The target was galactosylgalactosylxylosylprotein 3-beta-glucuronosyltransferase.

Target sequence: MSDQRAWDSFLLMLLGLLQPESSGYVHMETATLEVNEAATYPRPVQRAELTRLCNTLKNVINVYWIVCEDSATRSKTTIALLSNCGIPFTYLNVETPFNQRPRPNEPYWSRPKGISQRNLGLRWIRETLPLHREPSVLYIADDDNTYSLEVFEEMRYTRRVSTWPVGLSGELPWEGCVTSATDRSRISQMWVAYKPNRPFPIDMAGFAVNMDLILNHPQAKFDYNRPRGFQESEFLAGLGLKHWSELEPKADGCQKILVWHTRTADPSLAAWRRLQSQGVVAPPIRDLV

Starting minibinder: SAEMAQQVMDAAIDGAREKEGPENVNDPVIVENMPITDDVFILIVEYLDPKGKTRVLRVEVRRDGDGWKATRIKAYDKAFGASSNN

A model of the two together, with the target as the first chain:
Amino acid sequence: MSDQRAWDSFLLMLLGLLQPESSGYVHMETATLEVNEAATYPRPVQRAELTRLCNTLKNVINVYWIVCEDSATRSKTTIALLSNCGIPFTYLNVETPFNQRPRPNEPYWSRPKGISQRNLGLRWIRETLPLHREPSVLYIADDDNTYSLEVFEEMRYTRRVSTWPVGLSGELPWEGCVTSATDRSRISQMWVAYKPNRPFPIDMAGFAVNMDLILNHPQAKFDYNRPRGFQESEFLAGLGLKHWSELEPKADGCQKILVWHTRTADPSLAAWRRLQSQGVVAPPIRDLV
Amino acid sequence: SAEMAQQVMDAAIDGAREKEGPENVNDPVIVENMPITDDVFILIVEYLDPKGKTRVLRVEVRRDGDGWKATRIKAYDKAFGASSNN
């Protein structure tokens, strides 16, 4: 079977009765599948953040949600959340290798996160997605960002790799692509403070990839052994891109911020720990965070 | 539709229990829910066998009148992800 278009073509032919006068409209109603991969890990705010992401994604037309958790086993809480969300999903798990975790005397942010989890999601896509045989776009949608619904429409018809500015990233109010007033179809510079000489000085939330590139470049993946800040650049280079000028500007020529780094503050659980140490038994509650 | 998604997942679990025997399917959960068409879903059911070992089934669920039924079920003999590798 050389082409996934047989069943997709039949469905599109049937919908083709919604004819050319609304051709752009028909194209949008048969919208390209958006495969959204989230790397996550157990933490007090995890359920809240995944709940917010679910509530966002359930409003996205034609979406598939891949959740890859940094854990030895799948969690019953996450299974329940995904099952109740009502959108297509795959829940995977893999632990970060022991030698790639922060040592006890190191800050939690000293080592890259999500590497094994994102690679597991890519492996699932490459081994499973050809069976679906439909055009799609990959977006890595971490569970600690805020997404406008508009960003999911901006990425929908990515030809190779699209990009847009990301808010509250790189210690700036926003960073990412810039286009000139005379040519909004081409990126003229990258607005960034952190390591500006990277081939792709963009945030993980700031780009989407046509699935054909993922499938045609099976060696493109994330790697623990890259300098900090170079995961996006290495990944995109592995997909055959050489420079940020090859990216397709979205968000009205890179003029809108449609996604923000928003971190749920870690809660203080000192009283909880104190009461537990005193032997106080909490009243029962379902779905404890 | 959350109600339809639940019906489809229930059908997959019911099918898994029918195929394997209810006593052999402990703590079944849905770990993948893939719509193929409006009338066909592929679900991956994970459960514990009597020895406590994780098992996985690939279940095809099809629309059947006003409801849903598992129509093909096979062992998903795939060491995919850490849970498959444990």
């Amino acid at each position: 079977m050389s082409d996934q278009r047989a069943w997709d073509s039949f469905l599109l032919m049937l919908l083709g009765l919604l004819q050319p006068e609304s051709s752009g409209y028909v194209h949008m109603e048969t919208a390209t599948l958006e495969v959204n991969e989230a790397a996550t890990y157990p933490r007090p705010v995890q359920r809240a953040e995944l709940t917010r992401l679910c509530n966002t994604l359930k409003n996205v037309i034609n979406v598939y949600w891949i959740v890859c958790e940094d854990s030895a086993t799948r969690s019953k809480t996450t299974i329940a959340l995904l099952s109740n969300c009502g959108i297509p999903f795959t829940y995977l798990n893999v632990e970060t290798p022991f030698n790639q975790r922060p040592r006890p005397n190191e800050p939690y942010w000293s080592r890259p996160k999500g590497i094994s989890q994102r690679n597991l999601g890519l492996r699932w896509i490459r081994e499973t997605l050809p069976l679906h045989r439909e055009p799609s776009v990959l977006y890595i949608a971490d569970d600690d960002n805020t997404y406008s619904l508009e960003v999911f429409e901006e990425m929908r018809y990515t030809r190779r790799v699209s990009t847009w500015p990301v808010g509250l990233s790189g210690e700036l109010p926003w960073e990412g692509c810039v286009t000139s007033a005379t040519d909004r179809s081409r990126i003229s510079q990258m607005w960034v403070a952190y390591k500006p000489n990277r081939p792709f000085p963009i945030d993980m939330a700031g780009f989407a990839v046509n699935m054909d590139l993922i499938l045609n470049h099976p060696q493109a993946k994330f790697d623990y052994n890259r300098p900090r800040g170079f995961q996006e650049s290495e990944f995109l280079a592995g997909l055959g891109l050489k420079h940020w000028s090859e990216l397709e500007p979205k968000a009205d020529g890179c003029q809108k911020i449609l996604v923000w780094h928003t971190r749920t503050a870690d809660p203080s659980l000192a009283a909880w720990r104190r009461l537990q140490s005193q032997g106080v038994v909490a009243p029962p509650i379902r779905d404890l965070v | 539709s959350a109600e339809m998604a639940q019906q489809v997942m229930d059908a997959a679990i019911d099918g898994a229990r029918e195929k394997e025997g209810p006593e052999n399917v402990n703590d079944p959960v849905i770990v993948e829910n893939m719509p193929i068409t409006d009338d066909v879903f592929i679900l991956i059911v994970e459960y514990l066998d009597p020895k406590g070992k994780t098992r996985v089934l690939r279940v095809e669920v099809r629309r059947d009148g006003d409801g849903w039924k598992a129509t093909r079920i096979k062992a998903y003999d795939k060491a995919f992800g850490a849970s498959s590798n444990n």

All structures and binding effects described here are model predictions, not experimental findings.

Round 1 made three edits to the binder: E to R at position 32, M to V at position 34 and F to L at position 80. On the first strand, E32 had hydrogen-bonded to target T90 and W124, and M34 had rested against target Y64, W124 and H132. On the second helix, F80 had covered target L92, L120, R123, W124 and E127. Under this variant, interaction was predicted to be strongly disfavoured, and the starting design remained the incumbent. The binder could not be placed reliably, and no single edit could be blamed.

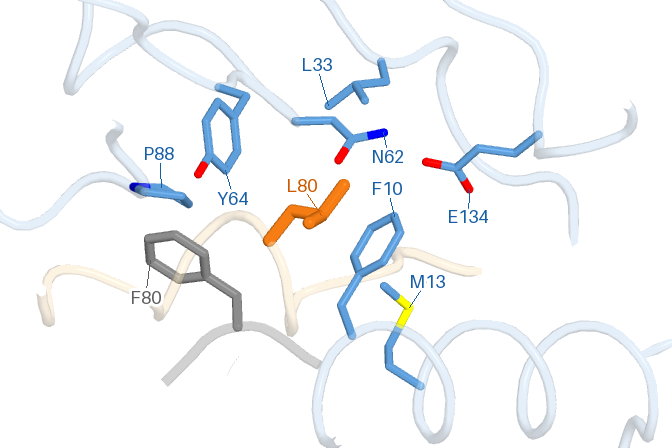
F to L at position 80, with the old binder overlaid on the new pose, the old side chain gray, the new one orange and target residues including Y64 and P88 blue. The close-ups each come from a single predicted structure, whose polar contacts are dashed; a bond that most other predictions lack is treated as absent in the text.

Round 2 changed M to E at position 34, between target Y64, W124 and H132. The edit appeared highly detrimental to predicted binding. No dependable complex emerged, plausibly because a carboxylate is costly to bury among aromatic rings.

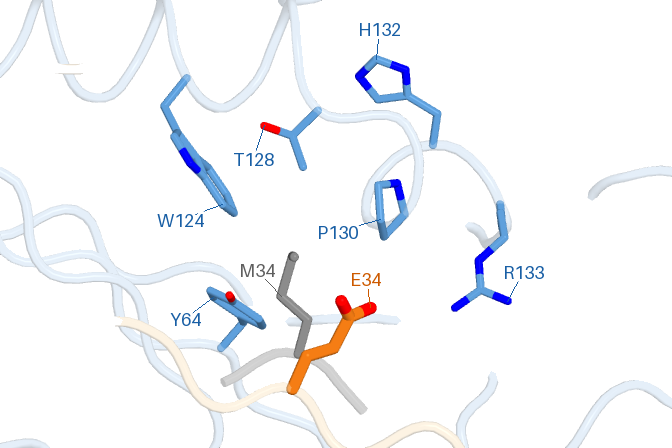
M to E at position 34, with target Y64, W124 and H132.

Round 3 changed Q to Y at position 6, where the first helix grazed target N84. The model expected binding to hold, and the incumbent stayed. In a shifted pose, Y6 lay against target N84 and hydrogen-bonded to its backbone, while binder K78 bonded to the backbone of target E127. These bonds may only have replaced bonds to water.

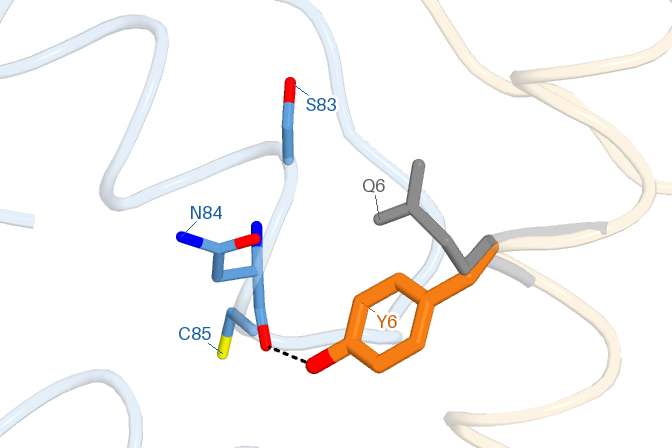
Q to Y at position 6, with target S83, N84 and C85 and the old binder overlaid on the new pose.

Round 4 tried Q to N at position 6, again beside target N84. This binder was predicted to stick about as well as the incumbent and was not kept. N6 only brushed target S83, suggesting a peripheral position.

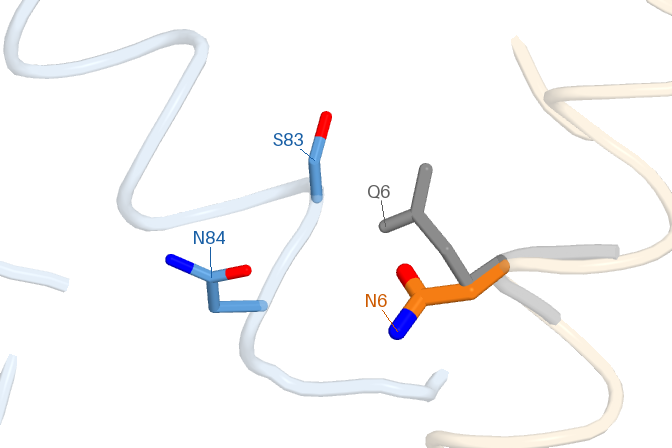
Q to N at position 6, with target S83 and N84.

Round 5 changed M to F at position 34, the contact with target Y64, W124 and H132. Under this variant, the modelled interaction was heavily disfavoured, with no trustworthy placement. Hydrophobicity alone seemed insufficient, perhaps because a rigid ring could not fit where flexible methionine did.

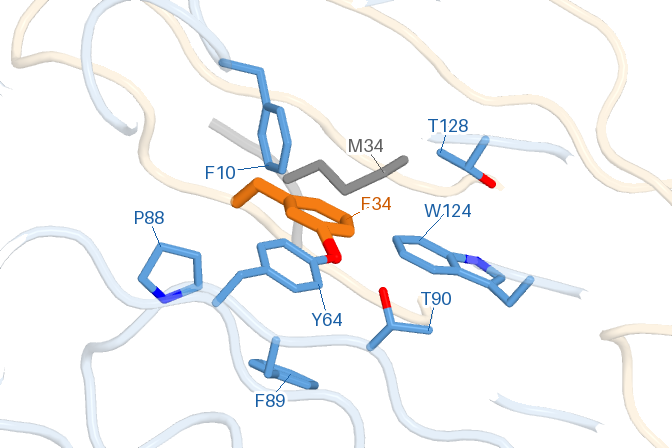
M to F at position 34, with target Y64, T90 and W124.

Round 6 combined N to A at position 33, M to L at position 34 and D to P at position 77. N33 had paired backbones with target F89, M34 had occupied its aromatic site, and loop residue D77 had made no lasting contact. The combination appeared very damaging to predicted binding, and the pose was uncertain. Losing methionine was a plausible cause, though the other edits could have contributed.

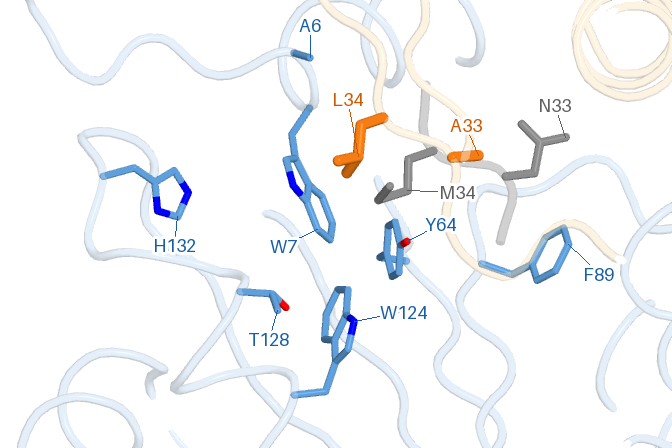
M to L at position 34 and N to A at position 33, with target Y64, F89, W124 and H132.

Round 7 changed P to N at position 35, where the first strand leaned on target P88. The model expected binding to fall sharply and found no convincing arrangement. Proline probably supplied both a compact nonpolar contact and a restrained backbone next to binder M34.

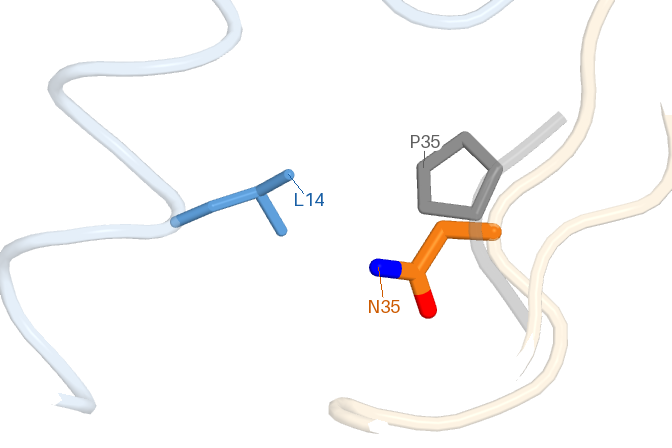
P to N at position 35, with target L14 and the old binder overlaid on the new pose.

Round 8 tried P to R at position 35, replacing the same contact with target P88. This binder was predicted to stick worse than the incumbent, though the loss was smaller than with asparagine. Its placement was again unreliable, consistent with a need for proline's shape, and the contacts did not explain the milder penalty.

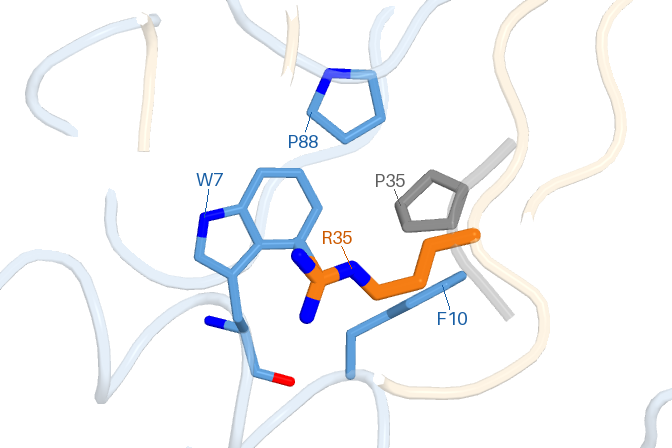
P to R at position 35, with target W7, F10 and P88.

Round 9 combined K to S at position 78, F to V at position 80 and S to A at position 84. Loop residue K78 had formed a salt bridge with target E127, F80 had covered the patch around target L120 and W124, and S84 on the second helix had lacked a steady partner. Under this variant, interaction was predicted to be favoured, and it became the incumbent. The pose moved and the salt bridge disappeared. V80 kept target L92, L120, R123 and W124, while A84 grazed target A72 and N93. These contacts did not explain the gain, and no edit could be credited alone.

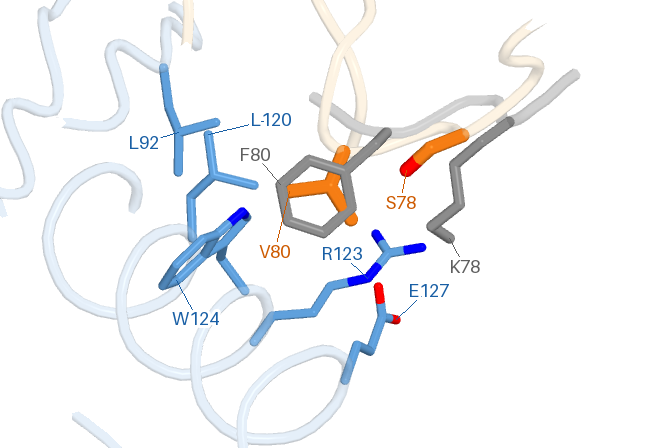
F to V at position 80 and K to S at position 78, with target L92, L120, R123, W124 and E127.

Round 10 changed M to T at position 9, where the first helix rested on target S83. The edit appeared inconsequential for predicted binding and was not carried forward. The pose shifted and T9 had no stable contact, suggesting that this packing contributed little.

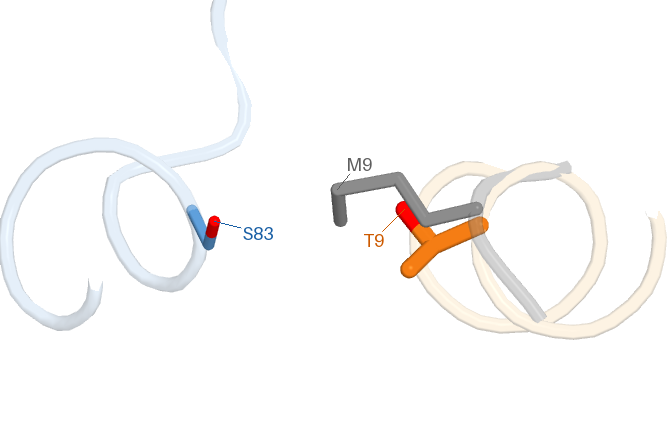
M to T at position 9, with target S83.

Round 11 changed I to R at position 42, a second-strand site with no persistent target contact. The model expected binding to rise greatly, making this the incumbent. R42 itself only skimmed target T128 and H132, but the binder resettled: A5 met target G86, I30 met target F89, and binder S83 hydrogen-bonded to target W124. V80 lost its packing against target L120, R123 and W124. The benefit may have come from this repositioning more than from arginine's own contacts.

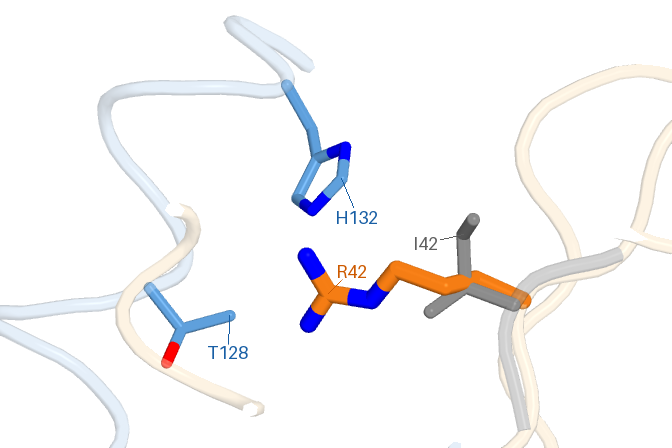
I to R at position 42, with target T128 and H132.

Round 12 changed V to F at position 80, where valine now scarcely reached target E127. The binder bearing this edit was predicted to stick better than the incumbent and replaced it. With another shift, F80 lay across target L120, R123, W124 and E127. The larger ring probably spanned a gap that valine could not fill in this setting, although valine had reached the patch in round 9.

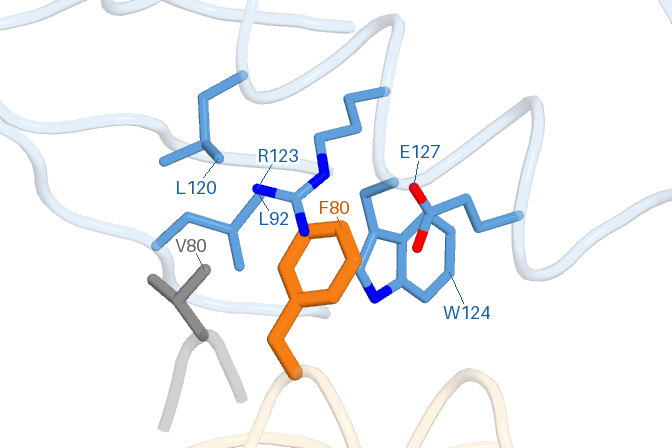
V to F at position 80, with target L92, L120, R123, W124 and E127.

Round 13 changed A to E at position 5, where the first helix sat against target G86. Under this variant, the computed interaction was disfavoured, and the incumbent stood. E5 still touched target G86, but the pose moved, separating binder S83 from target W124 and binder A84 from target E127. A longer, charged side chain at this close approach may have tilted the second helix away.

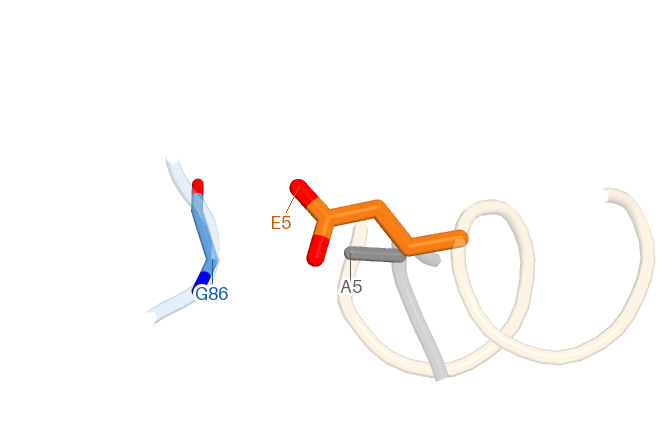
A to E at position 5, with target G86.

Round 14 combined E to Q at position 32, N to A at position 33 and S to N at position 83. The old residues had hydrogen-bonded to target T90, the backbone of target F89 and target W124, respectively. Together the edits appeared severely detrimental to predicted binding. Q32 and A33 kept their contacts in a shifted pose. N83 touched target W124 and T128 without the hydrogen bond, and A84 left target E127. Disturbance of the second helix was a possible cause, but no edit was isolated.

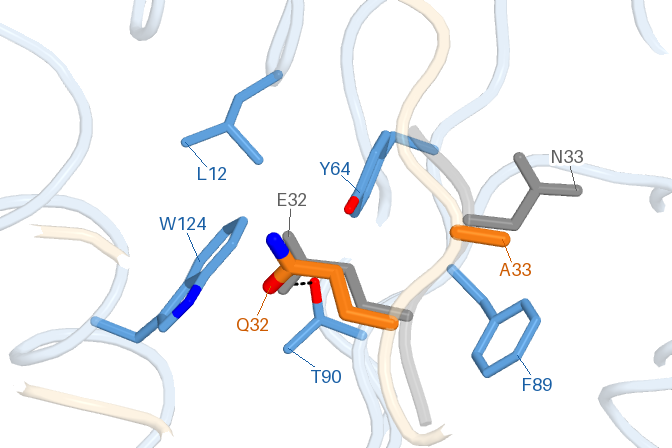
E to Q at position 32 and N to A at position 33, with target F89, T90 and W124.

Round 15 combined M to S at position 9, E to Y at position 32 and P to W at position 35, replacing contacts with target S83, T90 and P88, respectively. The model expected binding to fall steeply, and the incumbent stayed. No credible pose remained. Losing proline fitted the earlier results, and two bulky rings may also have crowded the strand.

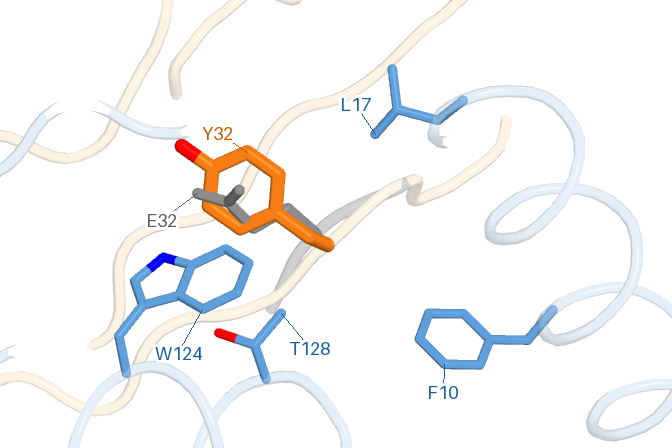
E to Y at position 32, with target F10, L17, W124 and T128 and the old binder overlaid on the new pose.

The best design came from round 12 and was predicted to bind far better than the start. It carried I to R at position 42, K to S at position 78 and S to A at position 84, with F80 restored.

Final sequence: SAEMAQQVMDAAIDGAREKEGPENVNDPVIVENMPITDDVFRLIVEYLDPKGKTRVLRVEVRRDGDGWKATRIKAYDSAFGASANN

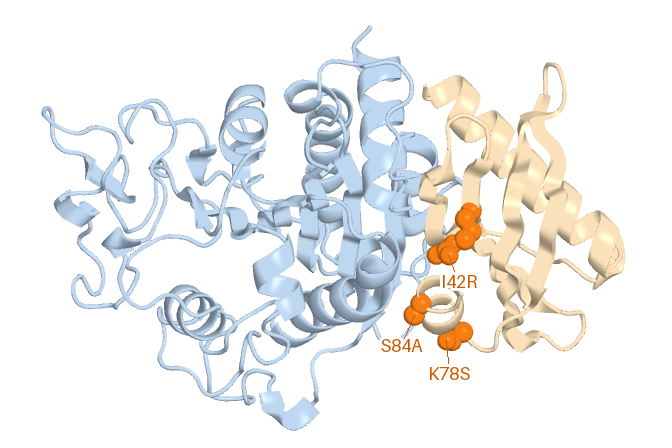
The final complex, with the target pale blue, the binder pale orange and side chains that differ from the start as orange spheres.

The predictions favoured a binder whose first strand paired with the target's, through backbone bonds from V31 to target Y91 and from N33 to target F89. Along that strand they preferred flexible, nonpolar M34 against target Y64, W124 and H132, and compact P35 against target P88. Every variant replacing either fared worse. Binder E32 bonded to target T90 but was never edited alone, and the salt bridge from binder E46 to target R74 went untested.

Beyond the strand, they favoured arginine at position 42 and, alongside it, an aromatic F80 on the target helix spanning L120 to E127. Small residues completed the best interface: binder A5 at target G86, binder S83 at target W124 and binder A84 at target E127, though only position 5 was tested alone. Binder positions 6 and 9 tolerated the single edits tried, and the salt bridge from binder K78 seemed dispensable. The predictions argued against charge or a rigid ring at position 34, removing the proline at position 35, and a long acidic side chain at position 5.